# Side-chain edits at the interface between a nanobody and a DUF1694 domain-containing protein

A proline between a methionine and a valine, in a loop of the target, was the most distinctive feature of the site studied here. It offered a rigid, nonpolar surface in a neighbourhood otherwise rich in charge, with acidic and basic residues on the nearby helices and a glutamate just beyond it in the same loop. The target was a DUF1694 domain-containing protein from Bacillaceae, and the binder was a nanobody of 124 residues. Everything said here about binding, structures and outcomes alike, was computed rather than measured.

Target sequence: MARDVNEVLEHAIRGGLETKPAERRIFLTTIAERLHLALTINQVRSNVIYSEVERALKAKPNIQMFINGQLAYSDYNEYVKLAMINNIPYTVVSATTDTPFGLVIANQNMPVETNHPYIEDDIHKQDIERY

Starting nanobody sequence: QVQLVESGGGLVQAGGSLKVSCAASGRPVSSLRVAWFRQAPGKEREFVSGIGRYGDTFYADSVKGRFTISRDNTKNTVSLQMDSLKPEDTAVYYCAALESLFLSLFRASSYGYWGQGTQVTVSS

Here is the predicted structure of the unmutated complex.
Amino acid sequence: MARDVNEVLEHAIRGGLETKPAERRIFLTTIAERLHLALTINQVRSNVIYSEVERALKAKPNIQMFINGQLAYSDYNEYVKLAMINNIPYTVVSATTDTPFGLVIANQNMPVETNHPYIEDDIHKQDIERY
Amino acid sequence: QVQLVESGGGLVQAGGSLKVSCAASGRPVSSLRVAWFRQAPGKEREFVSGIGRYGDTFYADSVKGRFTISRDNTKNTVSLQMDSLKPEDTAVYYCAALESLFLSLFRASSYGYWGQGTQVTVSS
């Protein structure tokens, strides 16, 4: 059974020497309190296009998208197209395996009401378990 | 474990200013997400202002432009400067701290540590 995602990530963040840099590495340069949605690396790679991404890109104000540079363009190109259609800025950040996440959508500068920004399907659970 | 003690409340004329302070102990205030809430008689506690771990500041619409939250890491305090006070600002002001990285900063139910509160009364 999958562990509680927030508990896993909190331990990973607080277990490091400096909690602030660890948080930004895990969330692809952003921070937990700004997250609307986070997809794991294999969720982005999957044949499933997560409609939750399009909903967030259309509905949430003042957002940006970060993509883990470990992913190939073919893994995330549909999400980039959705971001471009909705005039949402995106950044492909330096490739890293120090995080389970491949794509995050976050407010640019304000905390958000969402405290569980995950889609906890089998792919997600496998990626969190391996992390 | 975190302990919070508010100070600086009092009686002030409308249009005046007050500064309330929250002294934290047990943890560095820079490792916490801290907010001020207020509660007027017969009303629910409402968010006033907050400061995140990275120093970002947030304000309820009703106080934006009039209130300023700040943090002093040397004194381990968070303060709220309240200018242009109105009778509607009359309330008990509570300092609250949140250790979790994921719970909402805006909701009182997120906060596990609370001070006893300090009364602010604004006369017309």

Residues were numbered sequentially along each chain, not by an antibody scheme. The proline was target Pro111, flanked by Met110 and Val112 and followed by Glu113. In the starting model, binder Phe58 and Phe106 both rested against it. Binder Arg33 formed a salt bridge with target Glu33, and binder Arg107 formed one with target Glu113. Binder Phe102 reached a patch formed by target Asn6, Leu9, Glu10, Phe27 and Ala32. Each mutant below was compared with the reference, meaning the best design up to that point.

## 1. G52E

The edit replaced Gly52, in CDR2 of the binder, with glutamate. The glycine had made only slight contact with target Glu33. Relative to the reference, G52E was predicted to make the interaction with the target weaker, and the reference was kept. The model did not place Glu52 reliably, so no new contact could be assigned. A plausible reason is charge: the edit brought a second acid close to target Glu33, where two negative groups would tend to repel.

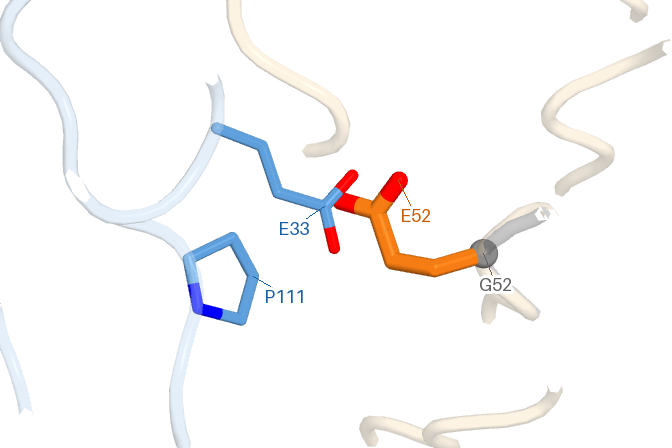
Close-up of G52E, with the variant laid onto the earlier design's pose, the old side chain in gray, the new one in orange, and target residues Glu33 and Pro111 in blue. Throughout, dashed lines are the polar contacts of just the one model drawn; the text goes by what most predictions agree on, which may be fewer bonds.

## 2. R53D

Arg53, also in CDR2, was changed to aspartate. The arginine had formed a salt bridge with target Glu23 and a hydrogen bond to target Thr19, while its backbone hydrogen-bonded to target Lys20. With R53D in place, the binder was predicted to bind the target more loosely, and the reference stayed unchanged. Asp53 had no dependable modelled position. The edit reversed the charge facing Glu23, so the likely cost was an attraction exchanged for a repulsion.

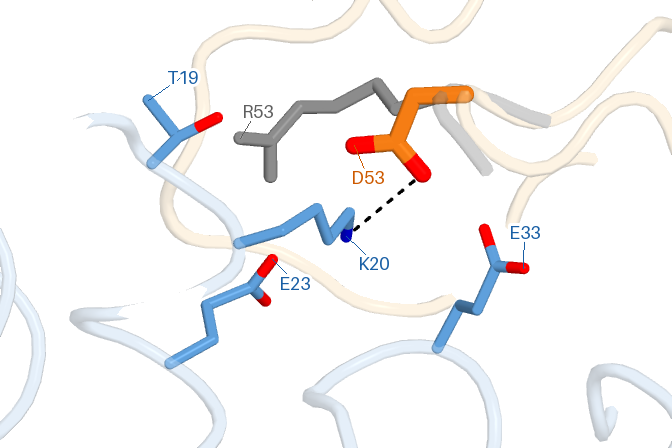
Close-up of R53D, with target residues Thr19, Lys20, Glu23 and Glu33.

## 3. L103I

In CDR3, Leu103 was exchanged for isoleucine, a side chain of the same size and similar greasiness but branched closer to the backbone. The leucine had only grazed target Asn115. Summed up in a word, the predicted effect of L103I was "worse", and Leu103 was retained in the reference. The contacts of Ile103 could not be read with confidence. Nothing in the modelled contacts explained the result; a sensitivity to side-chain shape is possible but was not shown.

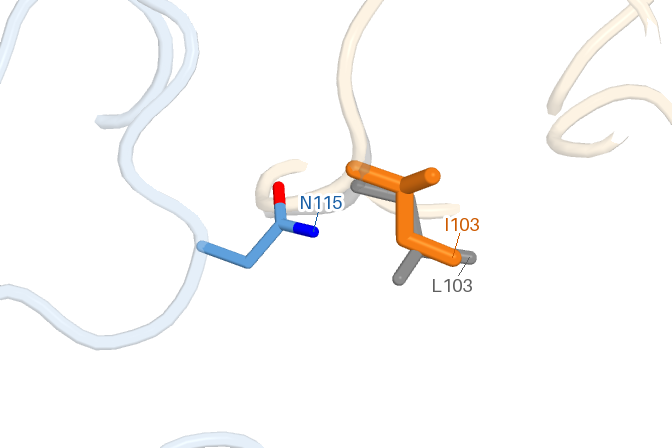
Close-up of L103I, with target residue Asn115.

## 4. F58L

Phe58, in CDR2, had lain against target Met110 and Pro111, and the edit replaced it with leucine. F58L was predicted to leave complex formation about as it was, so the reference kept its phenylalanine. Leu58 touched the same two target residues, though only lightly. Elsewhere, binder Asp56 came to rest against Pro111 while binder Phe106 lost its contact there. Leucine is smaller than phenylalanine but still nonpolar, which may be why the exchange was tolerated.

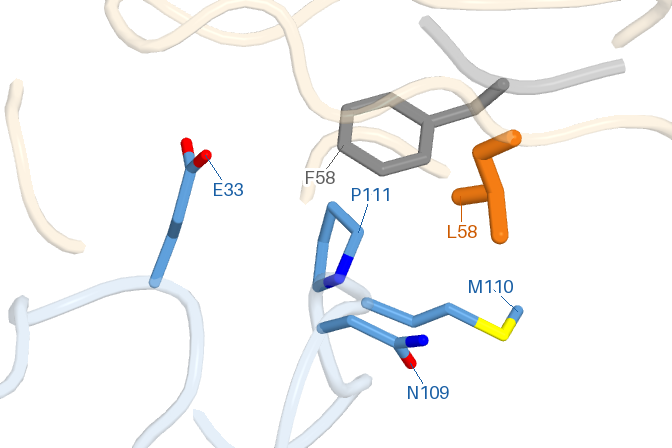
Close-up of F58L, with target residues Glu33, Asn109, Met110 and Pro111.

## 5. G52H

This mutant returned to Gly52, still in slight contact with target Glu33, and introduced histidine. Relative to the reference, G52H was predicted to weaken the interaction with the target, and glycine remained at this position. His52 was not placed reliably. Because histidine is not acidic, repulsion from Glu33 could not account for both this result and that of G52E. The feature the two edits shared was added bulk where the glycine had no side chain, and this is the simpler inference.

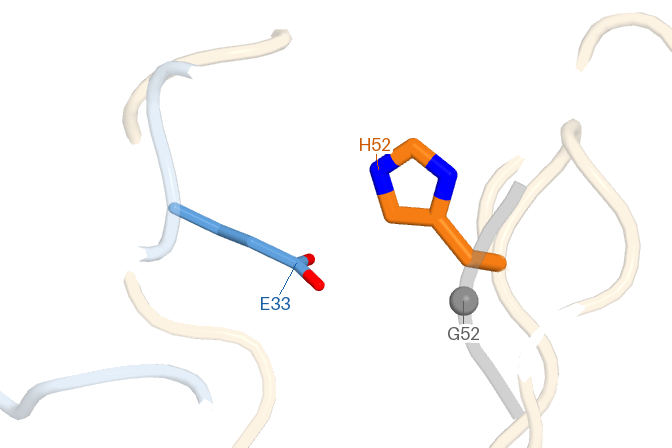
Close-up of G52H, with target residue Glu33.

## 6. S100G

Ser100, in CDR3, had made marginal contact with target Glu10. The edit removed its small polar side chain by substituting glycine. With S100G adopted, the binder was predicted to bind the target about as before, and the reference was not altered. No contact of Gly100 was modelled clearly. The serine had contributed little that could be seen, so there was probably little to lose.

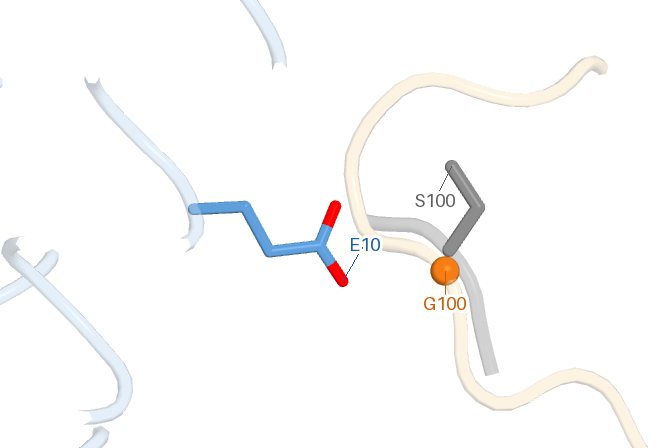
Close-up of S100G, with target residue Glu10.

## 7. R53T + L101Y + L103P

Three edits were made together. Arg53 had its salt bridge with target Glu23 and its hydrogen bonds to Thr19 and Lys20. Leu101 had sat against target Glu10 and Ile13, with a hydrogen bond from its backbone to Glu10. Leu103 had only slight contact with Asn115. In a word, the combination was predicted to be worse, and none of the three edits was carried forward. None of the new side chains had a clear modelled position. The loss of positive charge at position 53 agreed with the R53D result, but the mutant could not show which edit did the harm.

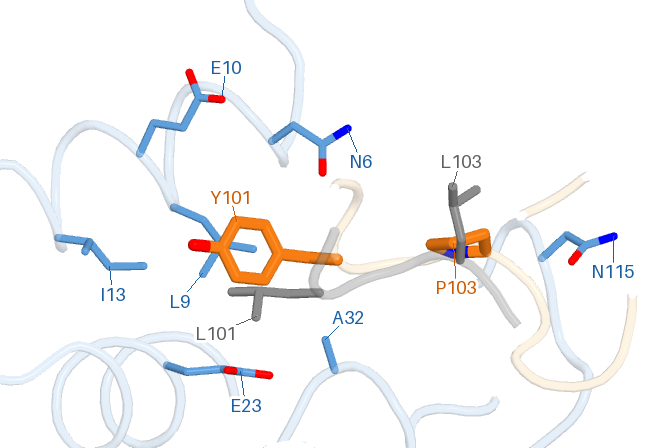
Close-up of L101Y and L103P, with target residues Asn6, Leu9, Glu10, Ile13, Glu23, Ala32 and Asn115.

## 8. S100Y

At Ser100, with its marginal contact to target Glu10, the edit now introduced tyrosine. S100Y was predicted to disfavor complex formation, and serine stayed in the reference. Tyr100 could not be placed with confidence. Since glycine had been tolerated here, the likeliest difficulty was the size of the aromatic ring rather than the loss of the serine.

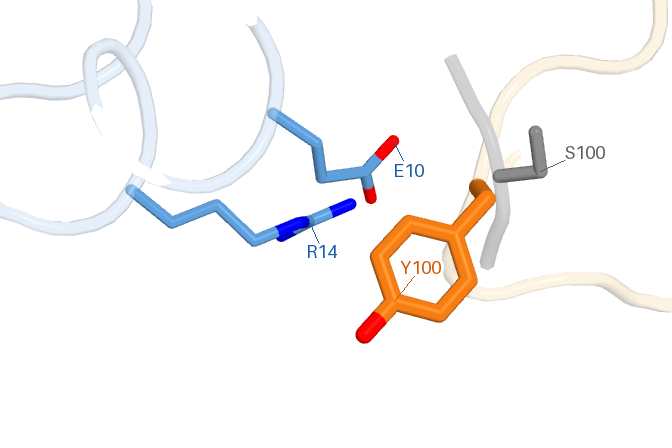
Close-up of S100Y, with the variant laid onto the earlier design's pose and target residues Glu10 and Arg14.

## 9. L105I

Leu105, in CDR3, had made only a glancing contact with target Glu33, and the edit replaced it with isoleucine. Relative to the reference, L105I was predicted to make the interaction with the target stronger. The edit was carried forward, and the mutant became the new reference. Ile105 now lay against target Pro111. Binder Arg33 also gained close packing with target Glu33, and binder Leu103 settled against Asn115, while Phe106 lost its contact with Glu113. A nonpolar side chain meeting the proline offers a reasonable, if partial, explanation.

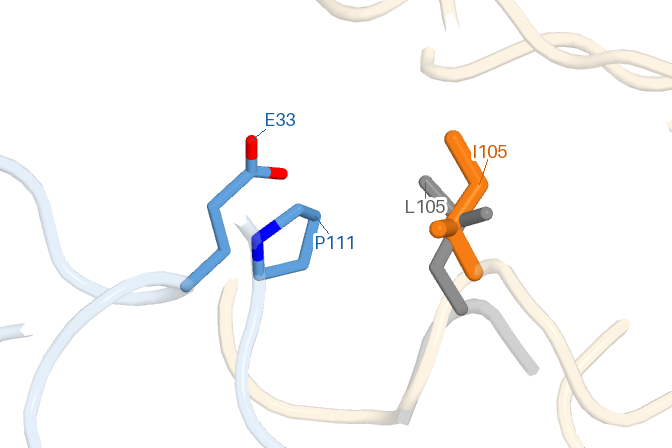
Close-up of L105I, with target residues Glu33 and Pro111.

## 10. R33K

Arg33, in CDR1, had both packed closely against target Glu33 and formed a salt bridge with it. The edit substituted lysine, which keeps the positive charge. With R33K, the binder was nonetheless predicted to bind the target much more loosely, and Arg33 was kept. Lys33 had no reliable modelled contact. Charge alone was apparently not enough. Arginine carries a larger, flat charged group that can form more hydrogen bonds, and this may be what lysine failed to replace.

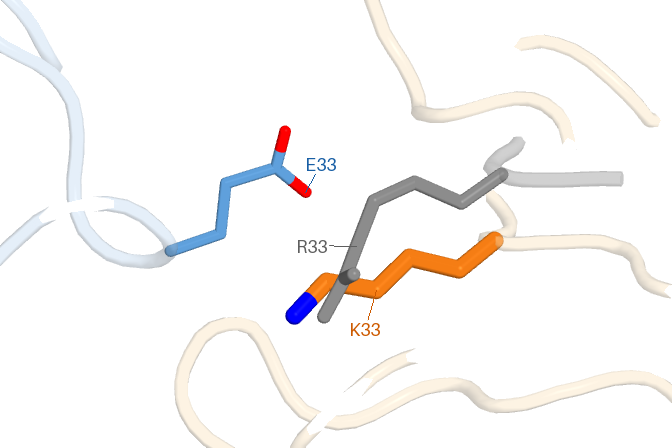
Close-up of R33K, with target residue Glu33.

## 11. F106I

Phe106, in CDR3, had rested against target Pro111, and the edit changed it to isoleucine. In a word, F106I was predicted to be worse, so the reference retained phenylalanine. The position of Ile106 was uncertain. In this arrangement of the loop, the smaller, non-aromatic side chain may have covered the proline less well.

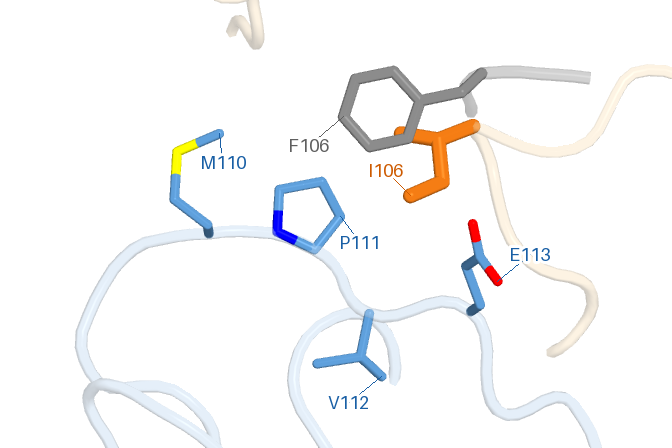
Close-up of F106I, with target residues Met110, Pro111, Val112 and Glu113.

## 12. G52N + R107H + Y111K

This mutant combined an edit in CDR2 with two in CDR3. Gly52 and Tyr111 had no steady contact with the target, whereas Arg107 had formed a salt bridge with target Glu113. Together the edits were predicted to disfavor complex formation strongly, and all three were left out of the reference. None of the new residues was modelled clearly. Histidine is a weaker base than arginine, so a weakened attraction to Glu113 is a natural suspect, but the other two edits could not be excluded.

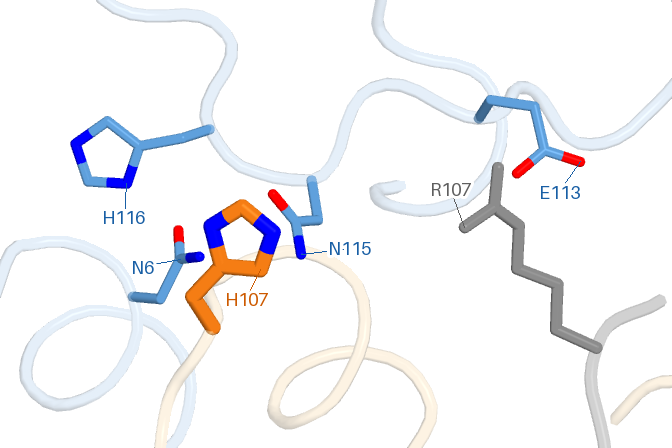
Close-up of R107H, with the variant laid onto the earlier design's pose and target residues Asn6, Glu113, Asn115 and His116.

## 13. F102G

Phe102, in CDR3, had been in contact with target Asn6, Leu9, Glu10, Phe27 and Ala32. The edit reduced it to glycine. Relative to the reference, F102G was predicted to make the interaction with the target far weaker, and the phenylalanine was restored. Gly102 had no dependable contact. The probable reason was the removal of a large nonpolar side chain from a partly nonpolar patch, with nothing to fill its place.

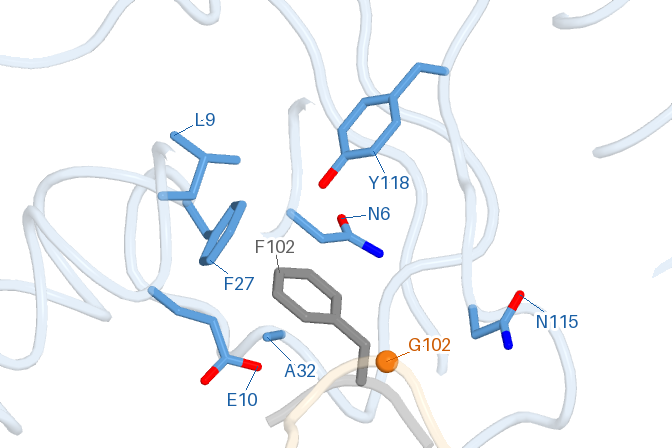
Close-up of F102G, with the variant laid onto the earlier design's pose and target residues Asn6, Leu9, Glu10, Phe27, Ala32, Asn115 and Tyr118.

## 14. Y59W + F102S + F106I

Three edits were again combined. Tyr59, in CDR2, had no steady contact with the target; Phe102 had its patch around target Leu9; and Phe106 lay against Pro111. With all three adopted, the binder was predicted to bind the target more tightly, and the mutant became the new reference. The modelled pose shifted. Trp59 touched Met110 slightly. Ser102 sat against His116, with backbone hydrogen bonds to Asn6 and to the backbone of His116. Ile106 contacted Pro111, Val112 and Glu113.

Binder Arg53 exchanged its contacts with Thr19, Lys20 and Glu23 for a salt bridge with Glu10, and binder Asp56 formed one with Arg24 while resting against Ile31. These new pairings of opposite charge may have helped. F106I had been unfavorable alone, so its effect evidently depended on context, and no single edit could be credited.

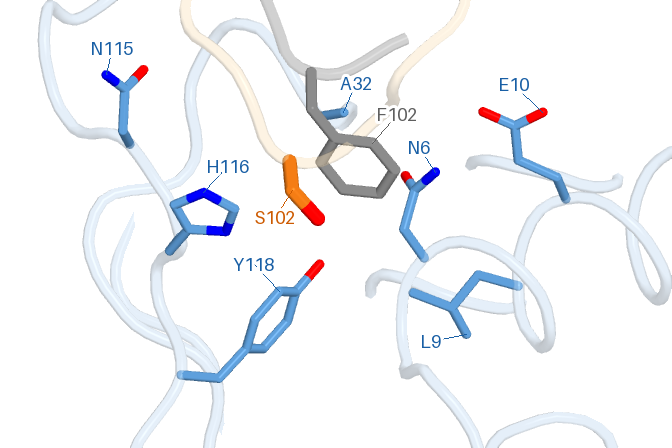
Close-up of F102S, with target residues Asn6, Leu9, Glu10, Ala32, Asn115, His116 and Tyr118.

## 15. I106L

Ile106, now in contact with target Pro111, Val112 and Glu113, was changed to leucine. In a word, I106L was predicted to be better, and it was carried into the reference. Leu106 contacted the same three target residues. Two contacts elsewhere disappeared: the hydrogen bond from the Ser102 backbone to Asn6, and the packing of Arg107 against Glu113. The contact list therefore did not explain the gain. Both side chains are nonpolar and equal in size, so a better fit of leucine's shape is only a possibility.

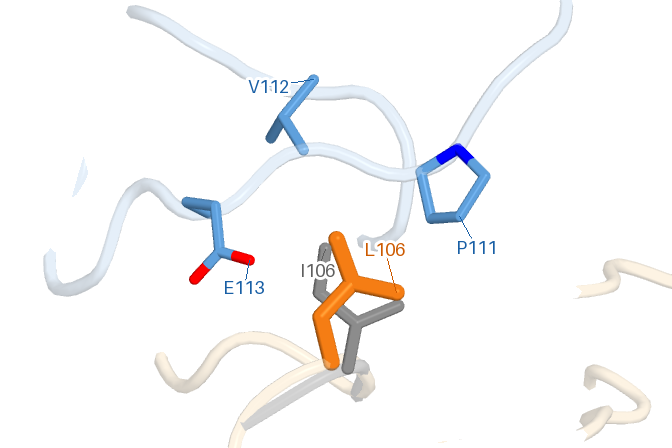
Close-up of I106L, with target residues Pro111, Val112 and Glu113.

## The resulting design

The last mutant was the best overall, and was predicted to bind far better than the starting design. It carried Y59W, F102S, L105I and, at position 106, leucine in place of the original phenylalanine. Its modelled interface was only moderately certain.

Final nanobody sequence: QVQLVESGGGLVQAGGSLKVSCAASGRPVSSLRVAWFRQAPGKEREFVSGIGRYGDTFWADSVKGRFTISRDNTKNTVSLQMDSLKPEDTAVYYCAALESLSLSILRASSYGYWGQGTQVTVSS

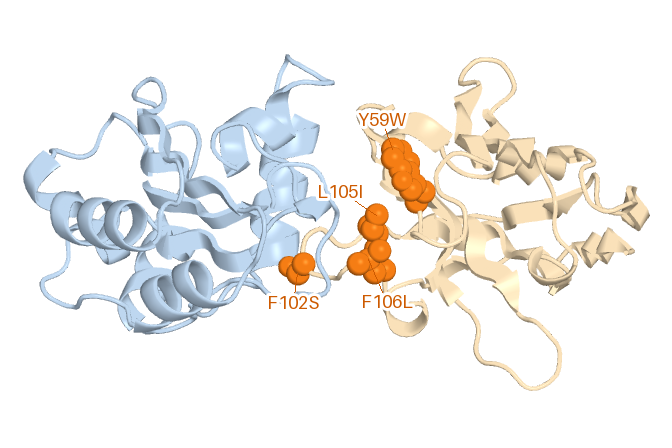
The whole final complex, with the target in pale blue, the binder in pale orange, and the side chains that differ from the start shown as orange spheres.

## What this target wants from a binder

The predictions favored a binder that met the target's acids with arginine and its loop proline with nonpolar side chains. Arginine at position 33, opposite target Glu33, had the clearest support, since even lysine was much worse. Arginine also appeared to suit position 53, facing Glu23 at first and Glu10 in the final pose; aspartate there was unfavorable. Arg107 paired with Glu113 in the final model, but its replacement was tested only alongside other edits. The pairing of Asp56 with Arg24 was never tested directly.

Around Pro111, isoleucine at 105 and leucine at 106 were favored, while position 58 accepted either phenylalanine or leucine. Preferences at 106 shifted with the pose: phenylalanine beat isoleucine in the earlier one, and leucine beat isoleucine in the later one. Position 102 was similar, as glycine was very poor in the first pose, yet serine belonged to the combination that improved the second. Leucine at 101 lay against Leu9, Ile13 and Ala32, which suggests a nonpolar need there, though its only replacement came in a group. Leucine at 103 was preferred to isoleucine for reasons the contacts did not reveal.

The predictions advised against bulk at positions 52 and 100, where glycine and a small residue, respectively, served best. They also advised against placing new acids near Glu23 or Glu33, and against judging a CDR3 edit without regard to the pose around it.